The starting design is a nanobody of 118 residues, set against the regulatory protein RecX from Parabacteroides. It lies across a mostly helical surface, which it reaches with its CDR loops and part of its framework. Every structure and every effect on binding described here is computed, and none has been measured.

The target sequence is: MKEITEAEMLRKMAAYCAASEHCAEEVRKKIDAAGLPGDAAGRIIARLKEEKFIDEARYAHSFTNDKFRFNKWGRVKVAYELQRKNIPEAFINEALASIDEAEYRATLLDLLRGKLKSTKYKDGRDLYAKLSRFAASRGFEGATTYACLRDLVNSTTDEPDDAALE

The starting nanobody is: EVQLVESGGGLVQPGGSLRLSCTASGMQIRDHIAGWYRQAPGNQRELAATILIFDTTYYADSVKGRFTISRDKNTVYLQMNSLKPEDTAVYYCHLWRLVNGYSIYSYWGQGTQVTVSS

A model of the two together, with the target as the first chain:
């Protein structure tokens, strides 16, 4: 049976972190799978943080940017996922604050427009409820969703007469 | 002023069950995300279970299938079944939401001890 030492694990995890961005929680899971004795995981992670192979503020910012830009996640879902990774709240708040507000609202509005096209509804109240649930499922908070839905409804109200005379 | 009142902790044998409750006095919590963290001595705090605004739930792998989070108007519950010694920890209720578009605003319970031992 091959046993890995703490020093060997440290070198392996340093390489792992150098290849791509990782948080302490991800590294801990990898170390724990190897079954090292004592608090080896804690010591390795402390060393990786000291040497900047792990930087949880940097991780939070990168994670937030990727998930918002590529997965179109709202702030609530991003915050929840970072909490699961034991990222300190201050770093989560800084990462969320870095999302451009105009871009954020535009992204949600585009998602809502797309969802509207495929949503059957009885009346305006029903539509609002369905779109609100959709936005929340993507992690968008209520206040931003409400503002976007008001903009969507006002735009629809100002549409050409063909909608009103059918 | 919001206060979280936790209850339901205690001593239980392995395989047993406990139900934790966390009541937010004087308010409804439908605008909040609710969760239970736990912390064993010498360990960092772990997010065990979370319930989102439309009742979507998430669980840590270590408790999935054994724990169930739920809520009503002002109370969050954690049903813990098939308890193991490694579930021994102080369990903390956490309510949070975003304010001003991006800042987490949190309420934390004082914690309730769960001890699983023969």
């Amino acid at each position: 049976m091959k046993e890995i030492t703490e020093a060997e694990m440290l070198r392996k995890m340093a390489a792992y972190c150098a290849a791509s961005e990782h948080c302490a929680e991800e590294v801990r899971k990898k170390i724990d799978a190897a079954g090292l004795p004592g608090d080896a995981a804690g010591r390795i992670i402390a060393r990786l943080k000291e040497e900047k192979f792990i930087d949880e503020a940097r991780y939070a910012h990168s994670f937030t940017n990727d998930k918002f830009r590529f997965n179109k996640w709202g702030r609530v879902k991003v915050a929840y996922e970072l909490q699961r990774k034991n990222i300190p709240e201050a770093f989560i708040n800084e990462a969320l604050a870095s999302i451009d507000e105009a871009e954020y609202r535009a992204t949600l509005l585009d998602l809502l427009r797309g969802k509207l096209k495929s949503t059957k509804y009885k009346d305006g109240r029903d539509l609002y409820a369905k779109l609100s649930r959709f936005a929340a499922s993507r992690g968008f908070e209520g206040a931003t969703t409400y503002a976007c839905l008001r903009d969507l409804v006002n735009s629809t109200t100002d549409e050409p007469d063909d909608a009103a005379l059918e | 002023e919001v206060q979280l009142v936790e209850s339901g902790g205690g001593l239980v044998q392995p395989g047993g069950s406990l139900r934790l409750s966390c009541t937010a006095s004087g308010m409804q919590i439908r605008d909040h995300i609710a969760g239970w963290y736990r912390q064993a001595p010498g360990n960092q705090r772990e997010l065990a279970a979370t319930i989102l605004i439309f009742d979507t739930t998430y669980y840590a792998d270590s408790v999935k299938g054994r724990f169930t989070i739920s809520r009503d108007k002002n109370t969050v519950y954690l049903q813990m079944n098939s308890l193991k010694p490694e579930d021994t920890a102080v369990y903390y209720c956490h309510l949070w939401r975003l304010v001003n578009g991006y800042s987490i605003y949190s309420y934390w319970g004082q914690g309730t001890q769960v001890t699983v031992s023969s």

Numbering runs sequentially along each chain, without an antibody scheme. The binder's Leu47, Thr50, Tyr58 and Trp96 surround the target's Tyr80. In CDR3, Trp96 also hydrogen-bonds to target Gln83, Leu98 rests against target Arg75, Val76 and Glu141, and Ser106 hydrogen-bonds to target Glu89. In CDR2, Phe54 covers target Ser132, Arg133 and Ala136. Each step edits the best design so far, called the template.

The first step changes tyrosine 58 to tryptophan, leucine 98 to proline, glycine 101 to arginine and tyrosine 102 to isoleucine. Set against the template, the variant is predicted to bind far more weakly. It has no reliable placement, so only the old contacts can be read. Binder residues 98, 101 and 102 all met target Arg75, and a stiffer loop carrying a new positive charge may suit that neighbor poorly. The template is unchanged.

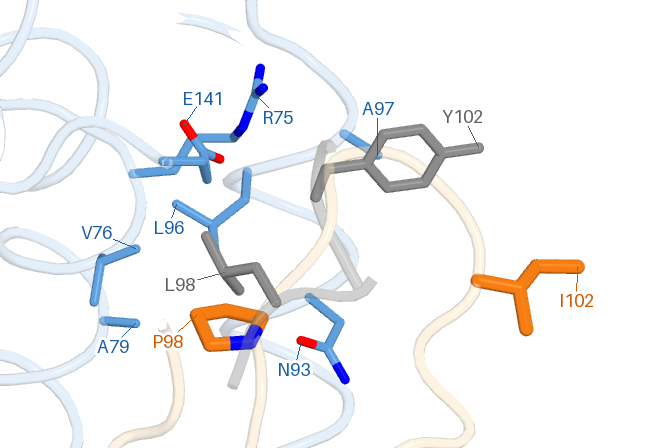
Leucine 98 to proline and tyrosine 102 to isoleucine near target Arg75, Val76 and Leu96, with old side chains gray, new ones orange and target residues blue. These views use one predicted model apiece and draw its polar contacts as dashes; only those that persist from model to model count as bonds in the text.

Next come tyrosine 58 to glutamine, leucine 98 to arginine, tyrosine 102 to tryptophan and serine 106 to glycine. When these enter the template, predicted binding declines steeply. The complex is again uncertain. The edits remove the ring beside target Tyr80 and the hydroxyl that reached target Glu89, and put a charge where leucine sat. Any of these could be costly, and all are dropped.

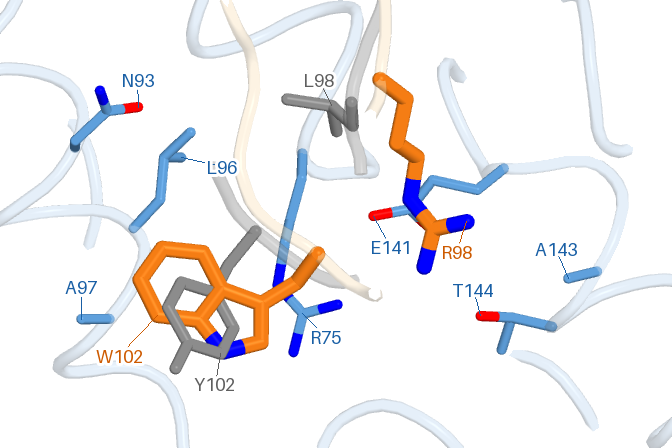
Tyrosine 102 to tryptophan and leucine 98 to arginine, with target Arg75, Leu96, Ala97 and Glu141.

The third step changes only leucine 98 to isoleucine. This binder is predicted to be on par with the template. Leucine nestled against target Arg75, Val76 and Glu141, whereas isoleucine just grazes target Val76, Leu96 and Glu141. The site seems to tolerate a looser fit from a hydrophobic side chain of the same size. Leucine stays.

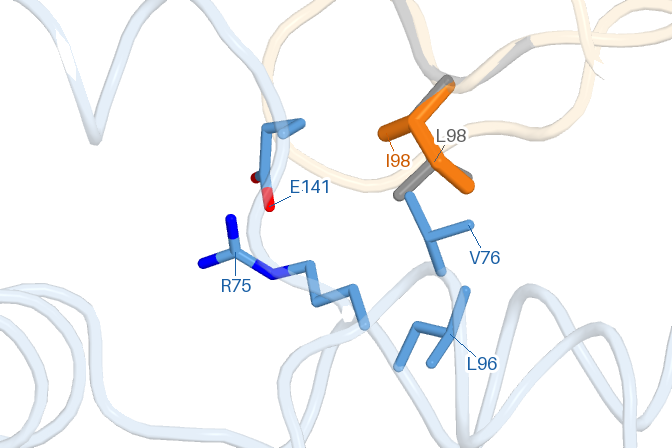
Leucine 98 to isoleucine among target Arg75, Val76, Leu96 and Glu141.

In CDR1, the next edit is isoleucine 33 to asparagine. The binder bearing it is predicted to engage the target more tightly than the template does. Isoleucine leaned on target Val76, which asparagine only brushes. The binder's Leu52 now meets that valine, and Tyr58 gains a hydrogen bond to target Lys77, although contacts with target Arg75, Arg133 and Glu141 are lost. Easing the bulk at position 33 may let CDR2 settle differently. Asn33 joins the template.

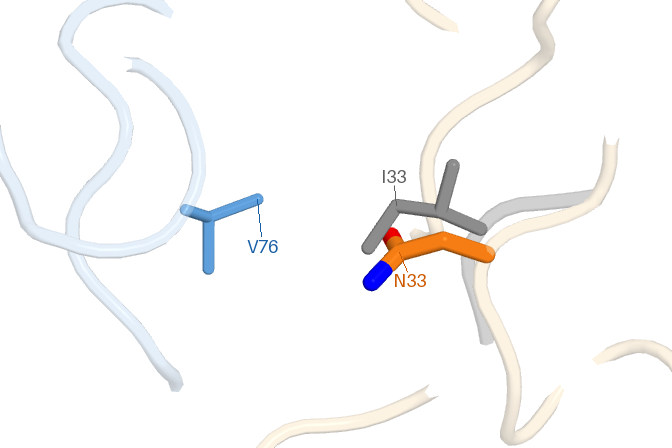
Isoleucine 33 to asparagine beside target Val76.

Step five combines isoleucine 29 to valine, threonine 56 to isoleucine and serine 103 to isoleucine. Compared with the template, the variant is modelled as the tighter binder. Thr56 had no lasting contact, but Ile56 lies against target Ala136 and Ser137, small residues that leave room for a hydrophobic partner. The binder's Phe54 also regains target Ser132 and Arg133. Position 29 stays off the interface and position 103 still only skims target Asn93. Ile56 is thus a plausible contributor, though it is not tested alone. All three edits are carried forward.

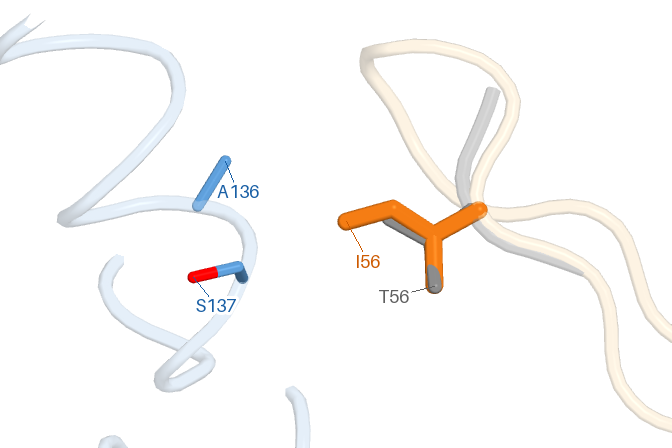
Threonine 56 to isoleucine beside target Ala136 and Ser137.

The following step changes glutamine 28 to asparagine, histidine 32 to tyrosine, phenylalanine 54 to glycine and tyrosine 102 to arginine. With these in the template, computed binding improves. Positions 28 and 32 make no persistent contact before or after. Gly54 gives up the ring's packing but keeps the backbone hydrogen bond to target Arg133, and position 102 shifts from target Leu96 and Ala97 to Asn93 and Ala97.

The rest of CDR3 adjusts too. Ile103 now lies against target Glu89 and makes a backbone hydrogen bond to target Asn93, and Leu98 recovers target Glu141. Meanwhile Trp96 loses target Val76, Gly101 its bond to target Arg75, and Ile104 its contact with target Glu89. The credit cannot be divided, and all four edits are kept.

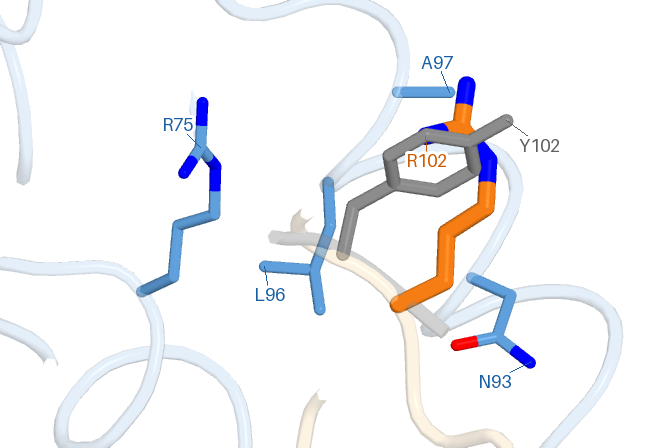
Tyrosine 102 to arginine, with target Arg75, Asn93, Leu96 and Ala97.

Step seven makes isoleucine 56 to threonine, tyrosine 58 to histidine and leucine 98 to proline. The result is predicted to be far looser than the template, and it finds no dependable pose. The original residues covered target Ala136, Tyr80 and Val76 respectively, so the set may weaken hydrophobic contact right across the site. It is discarded.

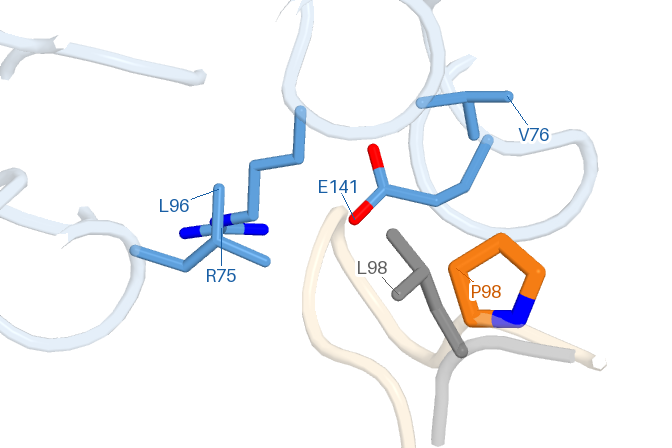
Leucine 98 to proline, with the variant laid onto the template's pose near target Arg75, Val76 and Glu141.

The next variant carries glycine 54 to serine, tyrosine 58 to asparagine and histidine 94 to proline. It is expected to engage the target much less tightly than the template does. Ser54 lacks the backbone bond to target Arg133, and Asn58 still meets target Tyr80 but no longer bonds to Lys77. His94 only brushed target Gln83 and Glu89, but proline at the base of CDR3 could distort the loop, which would fit Ser106 losing its bond to target Glu89. None is kept.

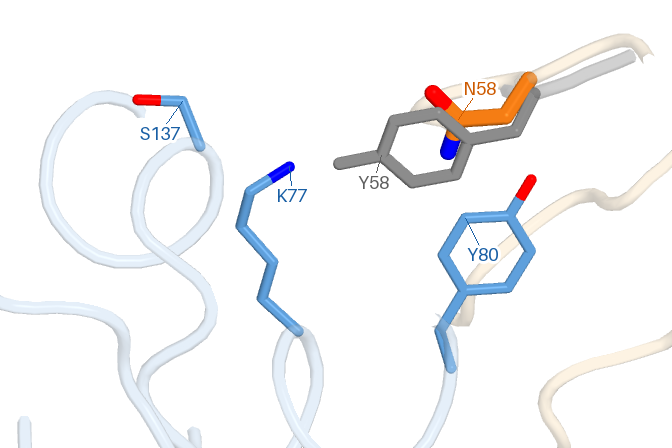
Tyrosine 58 to asparagine, with target Lys77, Tyr80 and Ser137.

Step nine changes leucine 52 to glutamine, tyrosine 58 to valine, isoleucine 103 to valine and serine 106 to threonine. Against the template, this variant is computed to bind far more weakly. Val103 preserves isoleucine's contacts, so suspicion falls elsewhere. Gln52 moves from target Val76 to Tyr80, Val58 reaches neither target Lys77 nor Tyr80, and Thr106 grazes target Glu89 without the hydrogen bond. The framework's Arg45 also loses its backbone bond to target Asn86. The template stands.

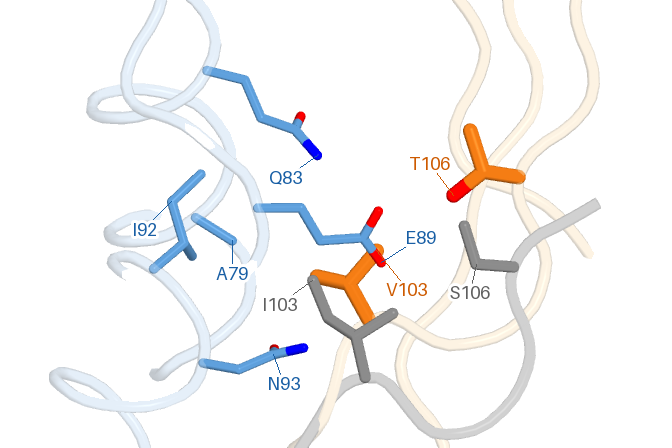
Isoleucine 103 to valine and serine 106 to threonine, with target Gln83, Glu89, Ile92 and Asn93.

Then come glycine 54 to leucine, aspartate 55 to glutamine, arginine 102 to proline and isoleucine 103 to arginine. When they are introduced, predicted binding declines. Leu54 keeps the backbone bond and adds target Ala136, and Pro102 lies against target Arg75, Leu96 and Ala97. However, Gln55 loses aspartate's faint contact with target Arg133, and Arg103 gives up both target Glu89 and the bond to Asn93. Those losses may outweigh the added packing. Notice that no salt bridge appears between Arg103 and target Glu89, despite their opposite charges. The edits are dropped.

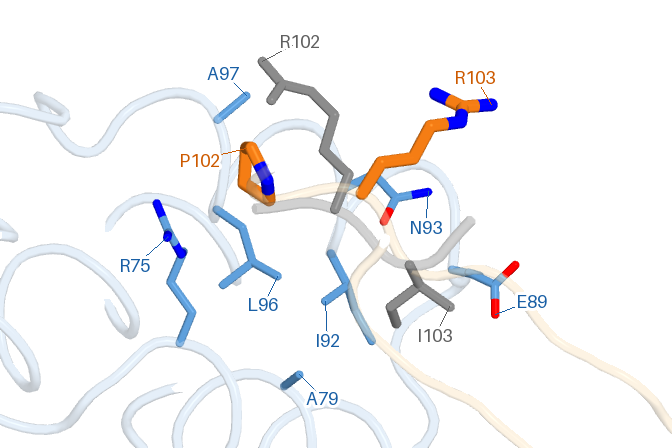
Arginine 102 to proline and isoleucine 103 to arginine, with target Arg75, Glu89, Asn93 and Ala97.

Step eleven brings isoleucine 56 to tryptophan, tryptophan 96 to threonine, leucine 98 to glutamine and serine 106 to tyrosine. The modelled binder is far looser than the template, with no trustworthy placement. Threonine is probably too small to span target Ala79, Tyr80 and Gln83 as Trp96 did, while large rings at 56 and 106 may crowd sites that held smaller residues. Nothing is carried forward.

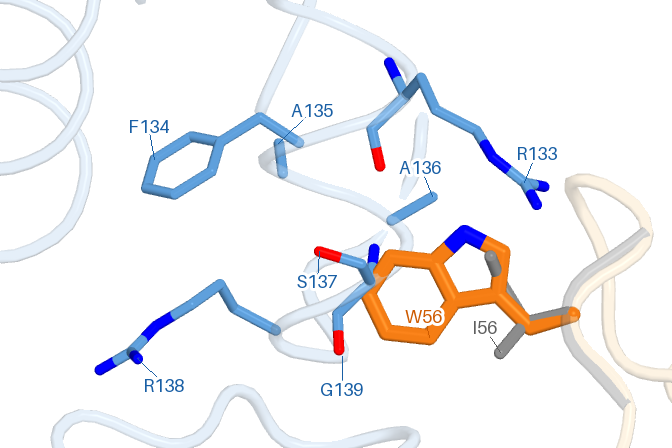
Isoleucine 56 to tryptophan, with the variant laid onto the template's pose near target Arg133, Ala136 and Ser137.

The next edits are tyrosine 58 to tryptophan, leucine 98 to tryptophan and arginine 102 to methionine. The binder bearing them is predicted to hold the target much less tightly than the template does. Its position is unresolved, so there are no new contacts to explain the loss. One possibility is that tryptophan is too bulky beside target Tyr80, or in leucine's place by target Arg75 and Val76. The template remains.

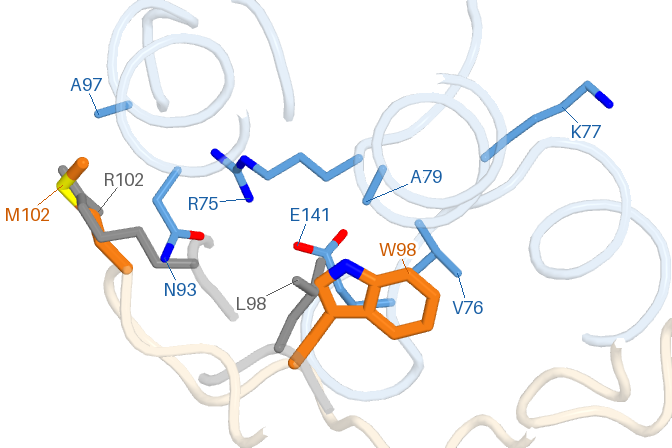
Leucine 98 to tryptophan and arginine 102 to methionine, with the variant laid onto the template's pose near target Arg75, Val76 and Asn93.

Step thirteen changes just isoleucine 103 to tyrosine. Relative to the template, the variant is predicted to bind more weakly. Tyrosine rests on target Asn93 but loses the backbone bond to it, along with the contact with target Glu89. The neighboring Arg102 leaves target Asn93 and Ala97, while Gly101 and Ile104 recover earlier contacts. The ring appears to shift the loop into a less favorable arrangement, and isoleucine stays.

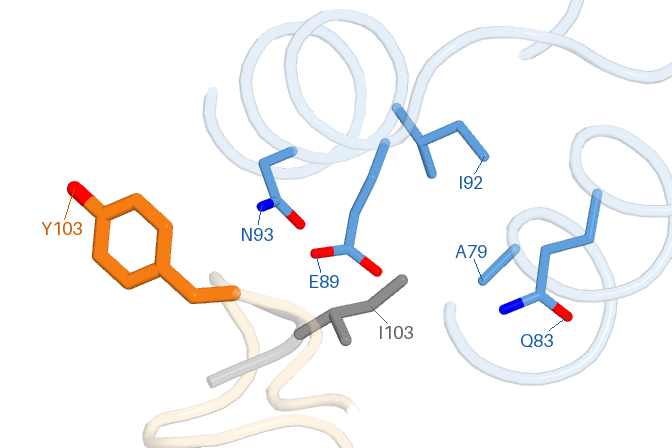
Isoleucine 103 to tyrosine, with target Glu89, Ile92 and Asn93.

Another set follows: glycine 54 to tyrosine, isoleucine 56 to leucine, tryptophan 96 to tyrosine and leucine 98 to glycine. With these introduced, computed binding falls sharply. The nanobody moves to a different site, where Tyr54 meets target Lys52, Phe53 and Arg58, Leu56 skims target Ala14, Ala15 and Ala18, and Gly98 bonds to the backbone of target Glu21. Tyr96 has no stable partner. These new contacts probably reflect a lost hold on the original site, and the variant is set aside.

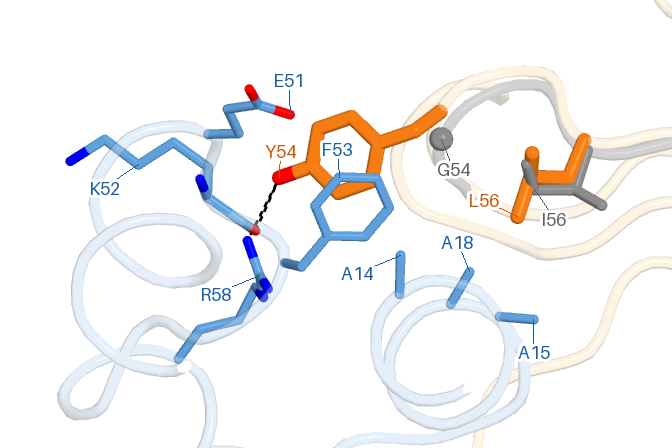
Isoleucine 56 to leucine and glycine 54 to tyrosine, with the old binder laid onto the new pose near target Ala15, Lys52, Phe53 and Arg58.

Step fifteen changes asparagine 33 to serine, aspartate 55 to asparagine, tyrosine 58 to glycine and glycine 101 to arginine. This binder is predicted to be far looser than the template. Ser33 brushes target Val76 as before, and Asn55 drifts from target Arg133. Gly58 loses the bond to target Lys77 and hardly reaches Tyr80, while Arg101 brings its positive charge close to target Arg75. The missing ring and the repulsion are both plausible causes. None of the edits is kept.

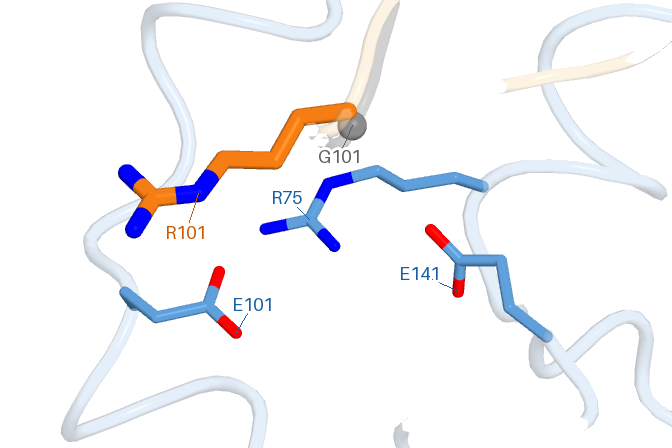
Glycine 101 to arginine, with target Arg75, Glu101 and Glu141.

The next variant has aspartate 55 to arginine, isoleucine 56 to leucine, glycine 101 to alanine and serine 106 to aspartate. It is expected to engage the target far less tightly than the template does. No convincing pose emerges, but the old contacts suggest a charge problem: Arg55 would lie near target Arg133, and Asp106 near target Glu89. The template is retained.

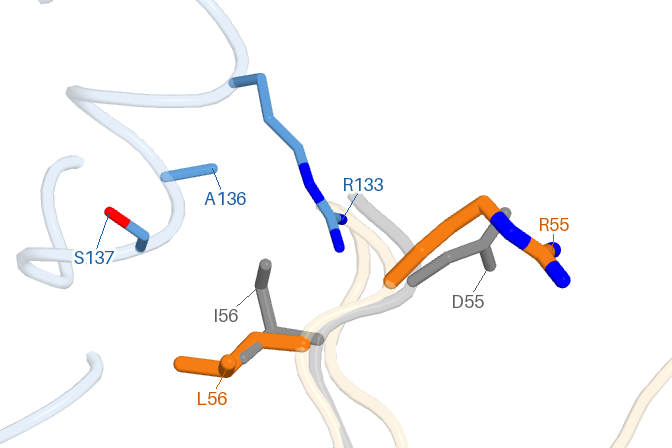
Isoleucine 56 to leucine and aspartate 55 to arginine, with the variant laid onto the template's pose near target Arg133, Ala136 and Ser137.

Step seventeen changes tyrosine 58 to phenylalanine. Variant and template are predicted to bind about equally. Phenylalanine loses the hydrogen bond to target Lys77 but still lies against target Tyr80, which suggests that the ring matters more than the hydroxyl. Every other replacement here belongs to a much poorer variant, though always alongside other edits. Tyrosine stays.

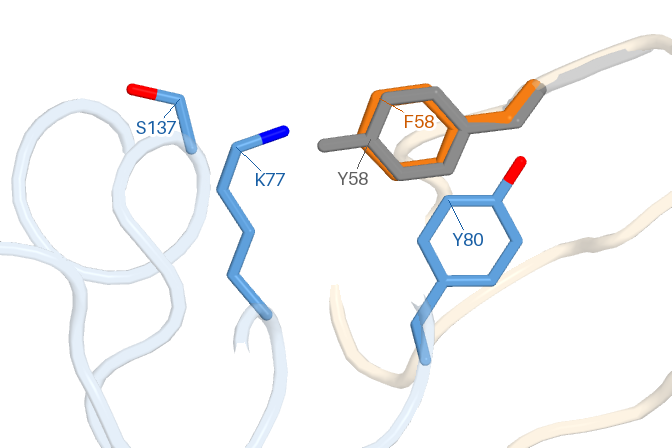
Tyrosine 58 to phenylalanine, with target Lys77, Tyr80 and Ser137.

The best design overall is the template from step six, carrying Asn28, Val29, Tyr32, Asn33, Gly54, Ile56, Arg102 and Ile103. It is predicted to bind far better than the starting design, with a confidently modelled interface.

Its sequence is: EVQLVESGGGLVQPGGSLRLSCTASGMNVRDYNAGWYRQAPGNQRELAATILIGDITYYADSVKGRFTISRDKNTVYLQMNSLKPEDTAVYYCHLWRLVNGRIIYSYWGQGTQVTVSS

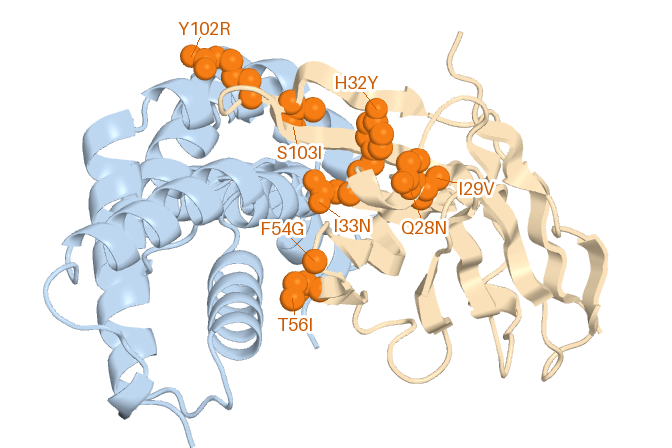
The whole final complex, with the target pale blue, the binder pale orange and the side chains that differ from the start as orange spheres.

For this target, the predictions favor a binder that encloses target Tyr80 with Leu47, Thr50, Trp96 and a tyrosine or phenylalanine at 58. Beside target Val76, they favor leucine or isoleucine at 98 and asparagine over isoleucine at 33, with Leu52 covering the valine. Ile56 suits target Ala136 and Ser137, while position 54 can bond to target Arg133 without any side chain. Along the target helix bearing Glu89 and Asn93, the preferred arrangement has Arg102, a compact branched residue at 103 and serine at 106. The framework adds Arg45's backbone bond to target Asn86 and Gln44's contact with target Arg28.

The clearest thing to avoid is tyrosine at 103, which lowers predicted binding by itself. On the less certain evidence of combined edits, the predictions also disfavor losing the six-membered ring at 58, shrinking Trp96, putting proline at 94 or 98, making 98 polar or much larger or smaller, and placing like charges next to target Arg75, Glu89 or Arg133.